Engineer: How does an antibody grip a surface where hydrophobic strand residues lie among charged side chains and polar backbone? The target is a bacterial DUF5615 domain-containing protein.

Target sequence: MKPRFLLDENINRAIQRQLRRQHPSLEVLAVGDPGAPPSGTSDPDILNWIEENSYLLVTENRSTIPAHLSDHFASGRHIPGLFWVRPGAGVGRIIEELHLIWLASATEEYRDRTLFIPLD

Starting Fv: VH: EVQLVQSGAEVKKPGSSVKVSCKASGGSFRNSDISWVRQAPGQGLEWMGVIVLIRGTANYAQKFQGRVTITADESTSTAYMELSSLRSEDTAVYYCARSQDPISAFAYWGQGTLVTVSS VL: NFMLTQPHSVSESPGKTVTISCTRSSGSIDELLIQWYQQRPGSAPTTVIYEVKYRPSGVPDRFSGSIDSSSNSASLTISGLKTEDEADYYCQSFDMDSEVTVFGGGTKLTVL

Modelled complex:
Amino acid sequence: MKPRFLLDENINRAIQRQLRRQHPSLEVLAVGDPGAPPSGTSDPDILNWIEENSYLLVTENRSTIPAHLSDHFASGRHIPGLFWVRPGAGVGRIIEELHLIWLASATEEYRDRTLFIPLD
Amino acid sequence: EVQLVQSGAEVKKPGSSVKVSCKASGGSFRNSDISWVRQAPGQGLEWMGVIVLIRGTANYAQKFQGRVTITADESTSTAYMELSSLRSEDTAVYYCARSQDPISAFAYWGQGTLVTVSS
Amino acid sequence: NFMLTQPHSVSESPGKTVTISCTRSSGSIDELLIQWYQQRPGSAPTTVIYEVKYRPSGVPDRFSGSIDSSSNSASLTISGLKTEDEADYYCQSFDMDSEVTVFGGGTKLTVL
């Protein structure tokens, strides 16, 4: 299954816009979009949503998500995967990385894992 | 089921290099991170760096940056740690350890490799 | 970067309860997932607590973990202390900002 991305509400929306323009077949939603979790959805509910809908989460939230991930896994739940956006990463580098992930990976490769992006 | 088996003990002279291997069996090699952790005699655990196997990229503790290289060979399910410009202070047991991702525990440890640096 | 500080040693009698602390130097302990490892002489470490409070399969329930926000510390508690619990204990976490693993200095537990 090709990767599908959910951007959390704090991710620069230029990333979504440019991904869609450059790669129309790439599925990307942002929190607050139609068909995505509404703005202000809690971390636990975001994690449940990505599990149920098979989306990879892209987030800058490093302070509260780790504890919520731990509780999520302890309750027998899973995630398709999660990408931590490094502070100061350029919009173009993030777009390039998400496109490479989409081209070269299946969603299953990231099950229950977190990784920093960009990888270099 | 998951096991990490390291190469044997080594005795090295100052200024030389050592390369320790860590062969993984059981589970999926690519779907994990391999860290290297050392322990000098009577001292605590000291993290040296990690290789993120799904991407083949390594990250190092600042103390070892420039002296350590962590690599992997997916075809043999083996990770390697090479430490150069050895000094007597590098005498330690070197462990490899496997985790799911950066925030997870080291669930599996190799048996350790004693590296002795003496003149 | 932060440090994790542990007492150098603790001791207690068999059957009693011991607590080993792990204090974060800067930033909030509440943002960390704390692991605890046991290391017997001559052996590799093994996990006794992961992600603050969870036990791997096979670890007795007399081992428990907790967080205390007011002291900015995590704790490993061993109740019903046995002589086989005599070991070195390390706390560990990950620094999300610098992307490095951080170990505590280790605590030698002696069972008298």

Analyst: It has to cover the nonpolar parts while finding partners for the polar groups it takes out of water. The structures and binding effects here all come from computation, not measurement. Numbering is sequential along each chain, and residues marked VH or VL are the antibody's.

Engineer: VL Met96 lies against target Arg62, Trp84 and Phe116, with a backbone hydrogen bond to Arg62. What does M96L do?

Analyst: Predicted affinity is far lower than for the starting design, which remains the incumbent. No reliable pose emerges, but branched leucine may fit poorly where flexible methionine can bend.

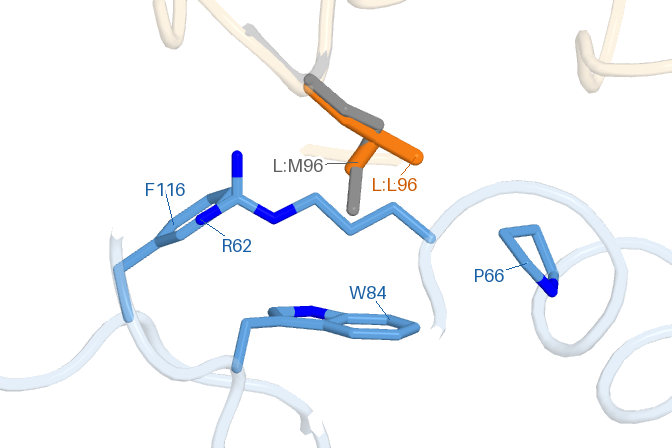
VL M96L is shown with the old side chain gray, the new one orange, and target Arg62, Pro66, Trp84 and Phe116 blue. In every panel, a dashed line is a polar contact in that particular model; some don't hold up in repeat predictions, and the text doesn't count them.

Engineer: And VH R55W? The arginine touches target Ile101, Tyr110 and Leu119, and hydrogen-bonds to Tyr110.

Analyst: This mutant has higher predicted affinity and becomes the incumbent. Tryptophan rests on target Phe83, Leu115, Ile117 and Leu119. Covering that hydrophobic patch with a broad ring probably outweighs the lost hydrogen bond.

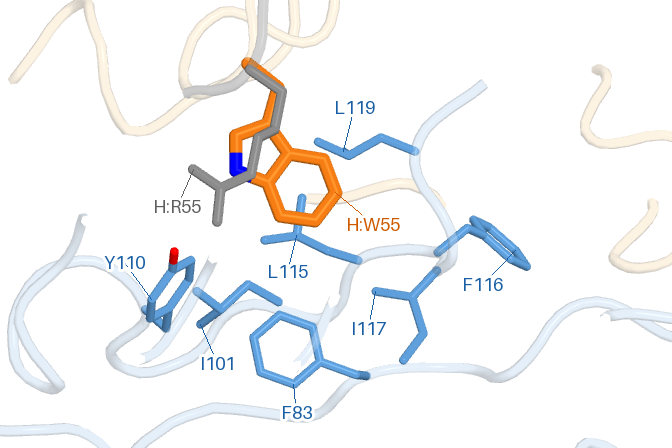
VH R55W appears among target Phe83, Ile101, Tyr110, Leu115, Ile117 and Leu119.

Engineer: VH Arg30 forms a salt bridge with target Glu109. How does R30P fare?

Analyst: Predicted affinity is about the same, so the incumbent stays. Proline makes no lasting contact, which suggests that the bridge contributes little.

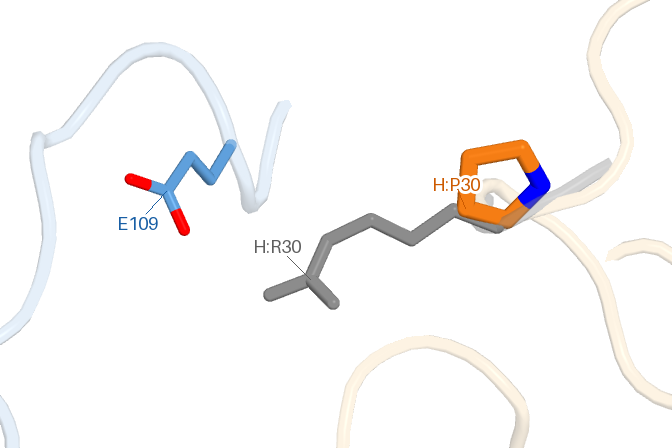
VH R30P is drawn with target Glu109.

Engineer: Next door, VH Asn31 only grazes target Glu109 and Arg113. What about N31H?

Analyst: It gives much lower predicted affinity and is set aside. The complex cannot be modelled with confidence, and such faint original contacts don't explain the drop.

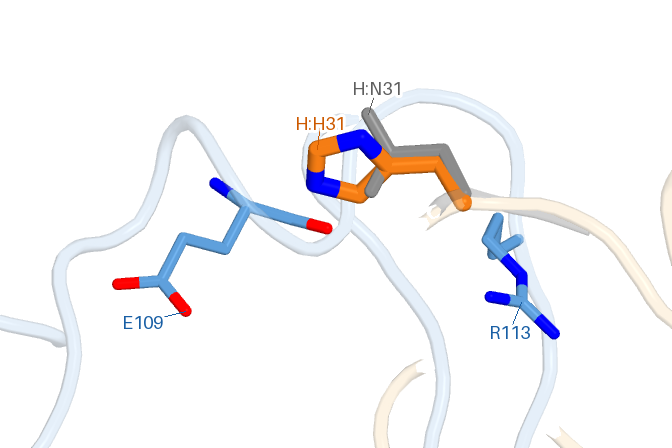
VH N31H is shown near target Glu109 and Arg113.

Engineer: VL E99K replaces a glutamate that touches target Phe116 and forms a salt bridge with Arg86. What follows?

Analyst: Predicted affinity is far lower, so glutamate stays. The mutant's placement is uncertain, but a positive charge facing target Arg86 would plausibly turn attraction into repulsion.

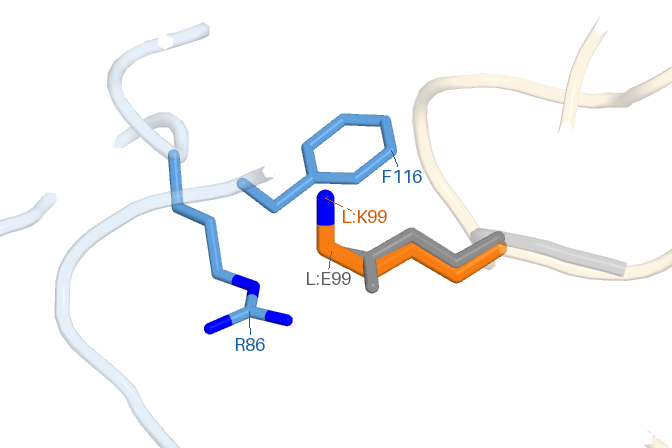
VL E99K appears with target Arg86 and Phe116.

Engineer: VH Asp101 sits against target Thr114, hydrogen-bonding to its backbone and side chain. What happens with D101Y?

Analyst: The incumbent holds, because the mutant's predicted affinity is much lower. There is no dependable pose, though the bulky ring probably cannot reproduce those short-range bonds.

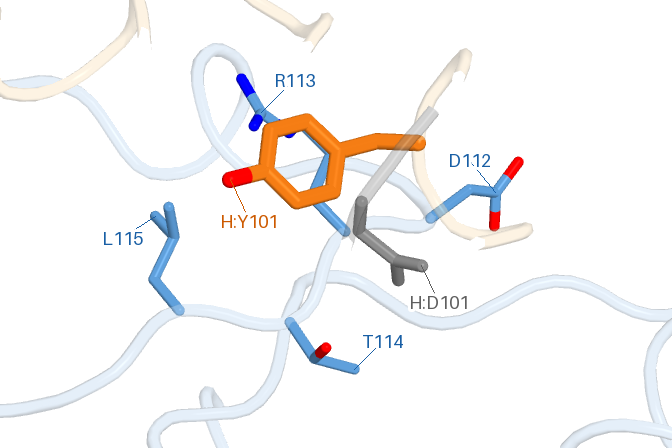
VH D101Y is shown with target Asp112, Arg113, Thr114 and Leu115.

Engineer: Suppose VH D101Y comes with VL E51L, replacing a glutamate that touches and hydrogen-bonds to target Ser70?

Analyst: Predicted affinity is again far lower than the incumbent's, and neither substitution is kept. Tyrosine leaves target Thr114 to touch Asp112 and hydrogen-bond to Arg113, while leucine meets Ser70 without a hydrogen bond. VH Arg30, Gln100 and Pro102 also lose their respective contacts with target Glu109, Arg113 and Phe116, suggesting a wider disturbance.

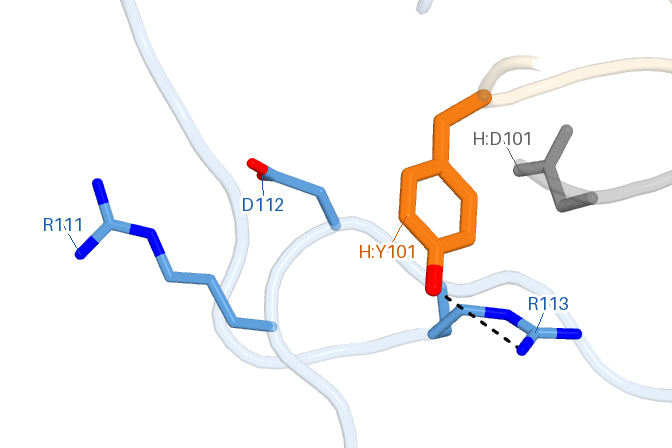
VH D101Y is drawn beside target Arg111, Asp112 and Arg113.

Engineer: Target Arg113 has a salt bridge with VH Asp33 and a hydrogen bond with the backbone of VH Gln100. What about D33L plus Q100E?

Analyst: Together they give lower predicted affinity and are dropped. Glutamate keeps the backbone bond and adds a bridge to target Arg113, while leucine has no stable contact. The relocated bridge may not compensate for the original, but the two effects cannot be separated.

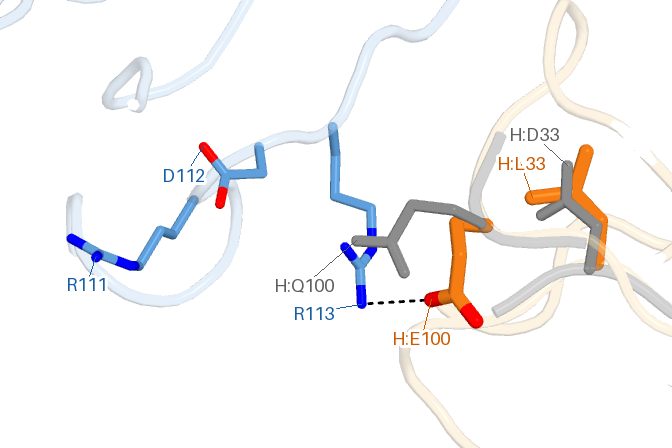
VH Q100E and D33L appear with target Arg111, Asp112 and Arg113.

Engineer: What does VH D101E do, given the aspartate's hydrogen bonds to target Thr114?

Analyst: Predicted affinity comes out far lower, so aspartate remains. No convincing pose is found. Since the charge is unchanged, the extra methylene probably spoils the bonding geometry.

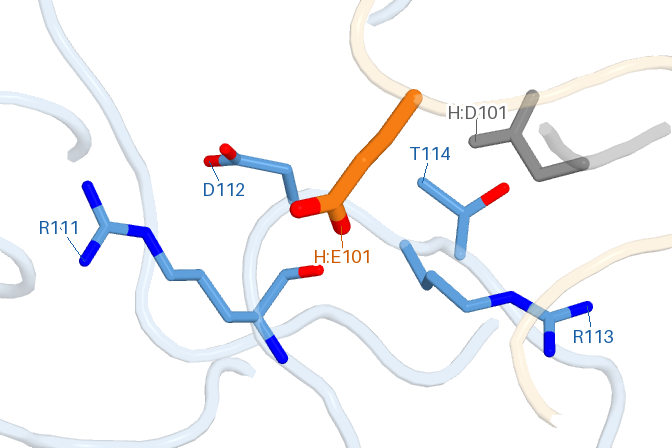
VH D101E is shown with target Arg111, Asp112, Arg113 and Thr114.

Engineer: VL Lys53 makes a salt bridge with target Asp71. And K53V?

Analyst: There is little change in predicted affinity, and lysine is retained. Valine has no persistent contact, while VH Asn31 gains a hydrogen bond to target Arg113. The bridge may be worth little, or that gain may offset its loss.

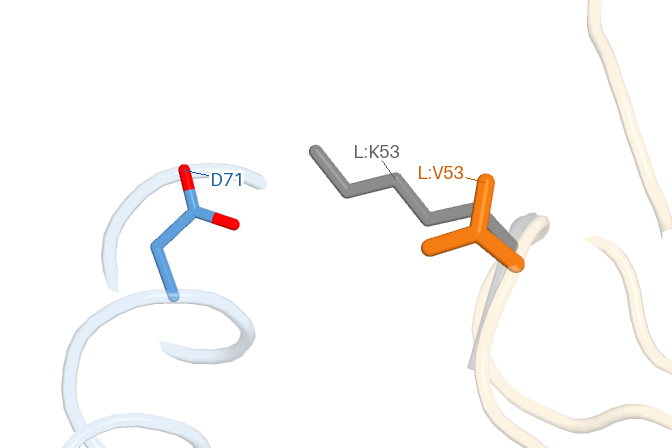
VL K53V is drawn with target Asp71.

Engineer: VH Gln100 hydrogen-bonds through its backbone to target Arg113. What comes of Q100I?

Analyst: Predicted affinity is far lower, leaving the incumbent in place. The pose is too uncertain to read, but isoleucine branches close to the backbone and may distort the loop that makes this bond.

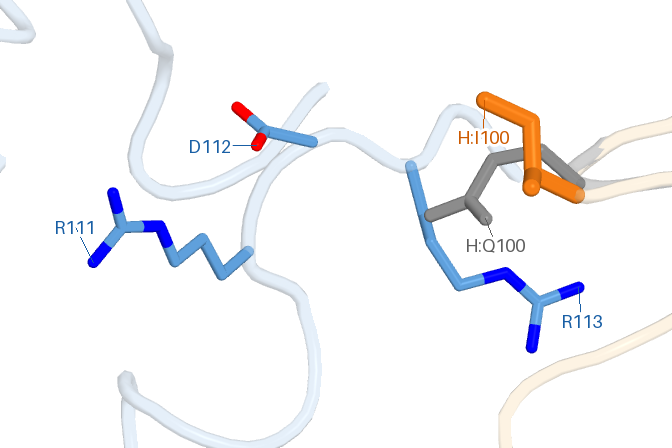
VH Q100I appears with target Arg111, Asp112 and Arg113.

Engineer: VH Ala107 does not consistently touch the target. How does A107E compare?

Analyst: Predicted affinity is higher, making this mutant the incumbent. Glutamate makes no sustained contact either, so the contacts leave the gain unexplained.

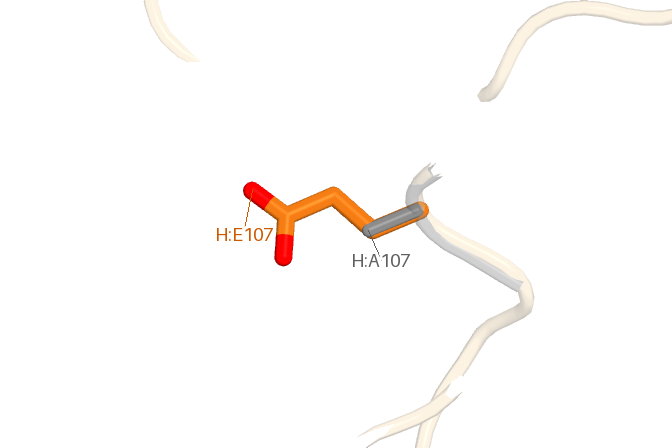
VH A107E is shown with no target residue near enough to draw.

Engineer: VH Asn31 now rests against target Arg113, and VH Ile54 against target Glu109, Tyr110 and Leu115. What about N31E with I54E?

Analyst: The pair has much lower predicted affinity and is not kept. VH Glu31 touches target Glu109. VH Glu54 touches target Tyr110 and bridges to Arg113, but also lies close to Glu109, and VH Trp55 loses target Leu115. Crowded negative charges and poorer hydrophobic packing are likely causes, though neither substitution is isolated.

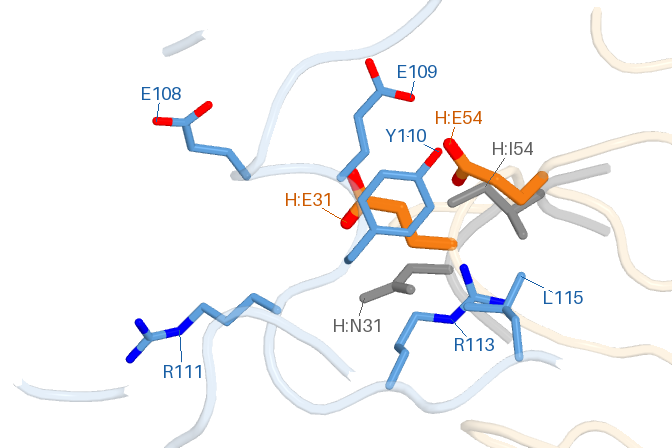
VH I54E and N31E are drawn with target Glu109, Tyr110, Arg113 and Leu115.

Engineer: And VH D101N with VL E51D? The old residues hydrogen-bond to target Thr114 and Ser70, respectively.

Analyst: With higher predicted affinity, this mutant takes over as incumbent. VH Asn101 keeps both bonds to target Thr114, adds one to the backbone of Asp112 and touches Arg113. VL Asp51 preserves the bond to target Ser70. Asparagine matches aspartate in size but can also donate hydrogen bonds, which may help, though either substitution could account for the gain.

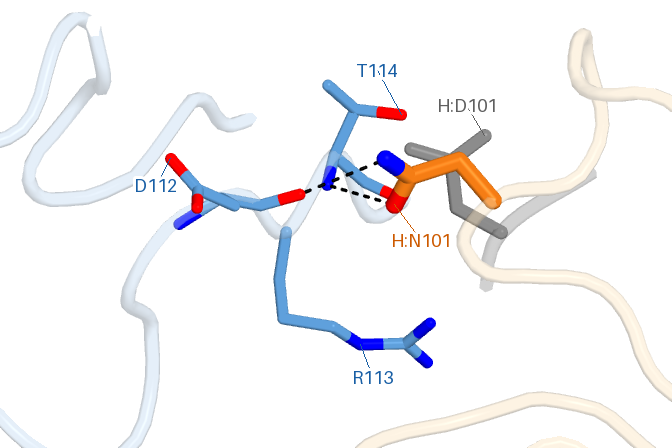
VH D101N is shown with target Asp112, Arg113 and Thr114.

Engineer: VH Asp33 pairs with target Arg113, and VL Phe94 lies against target Phe116. What do D33R and F94A do together?

Analyst: They give far lower predicted affinity, so the incumbent stands. No trustworthy pose results. Repulsion from target Arg113, lost aromatic packing on Phe116, or both could be responsible.

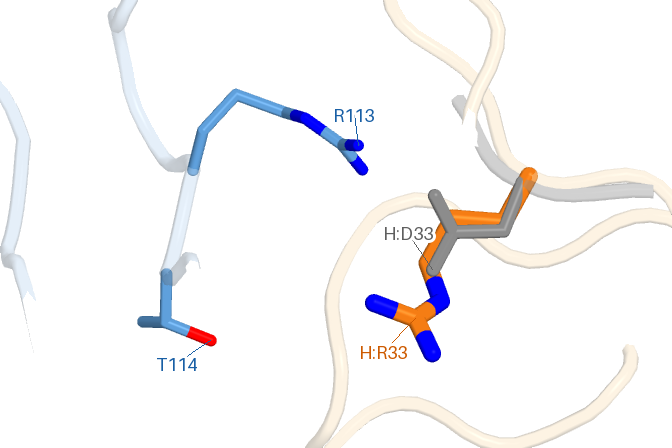
VH D33R appears with target Arg113 and Thr114.

Engineer: Which design ranks highest overall?

Analyst: The one carrying VH R55W, D101N and A107E with VL E51D. Its predicted affinity is far higher than the starting design's, and its interface is modelled with confidence.

Final Fv: VH: EVQLVQSGAEVKKPGSSVKVSCKASGGSFRNSDISWVRQAPGQGLEWMGVIVLIWGTANYAQKFQGRVTITADESTSTAYMELSSLRSEDTAVYYCARSQNPISAFEYWGQGTLVTVSS VL: NFMLTQPHSVSESPGKTVTISCTRSSGSIDELLIQWYQQRPGSAPTTVIYDVKYRPSGVPDRFSGSIDSSSNSASLTISGLKTEDEADYYCQSFDMDSEVTVFGGGTKLTVL

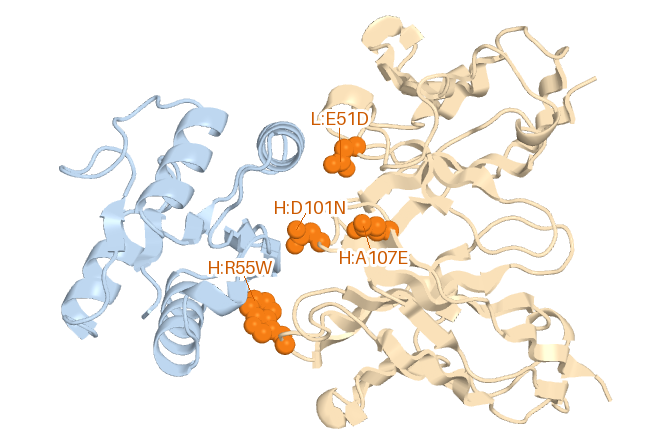
The whole final complex is shown with the target pale blue, the antibody pale orange, and the side chains that differ from the start as orange spheres.

Engineer: So what does this target want from a binder?

Analyst: The predictions favor a broad aromatic at VH 55 over target Phe83, Leu115, Ile117 and Leu119, methionine at VL 96 against target Trp84 and Phe116, and an acid at VL 99 facing target Arg86. VH 101 calls for a short hydrogen-bonding side chain beside target Thr114. Asparagine at VH 31, glutamine at VH 100 and glutamate at VH 107 are preferred for less clear reasons.

Paired substitutions give weaker support for aspartate at VH 33, a hydrophobe at VH 54, a hydrogen-bonding side chain at VL 51 and an aromatic at VL 94. The salt bridges from VH Arg30 and VL Lys53 each look dispensable. The predictions argue against lengthening VH 101, putting branched side chains at VL 96 or VH 100, and placing like charges beside target Arg86, Glu109 or Arg113.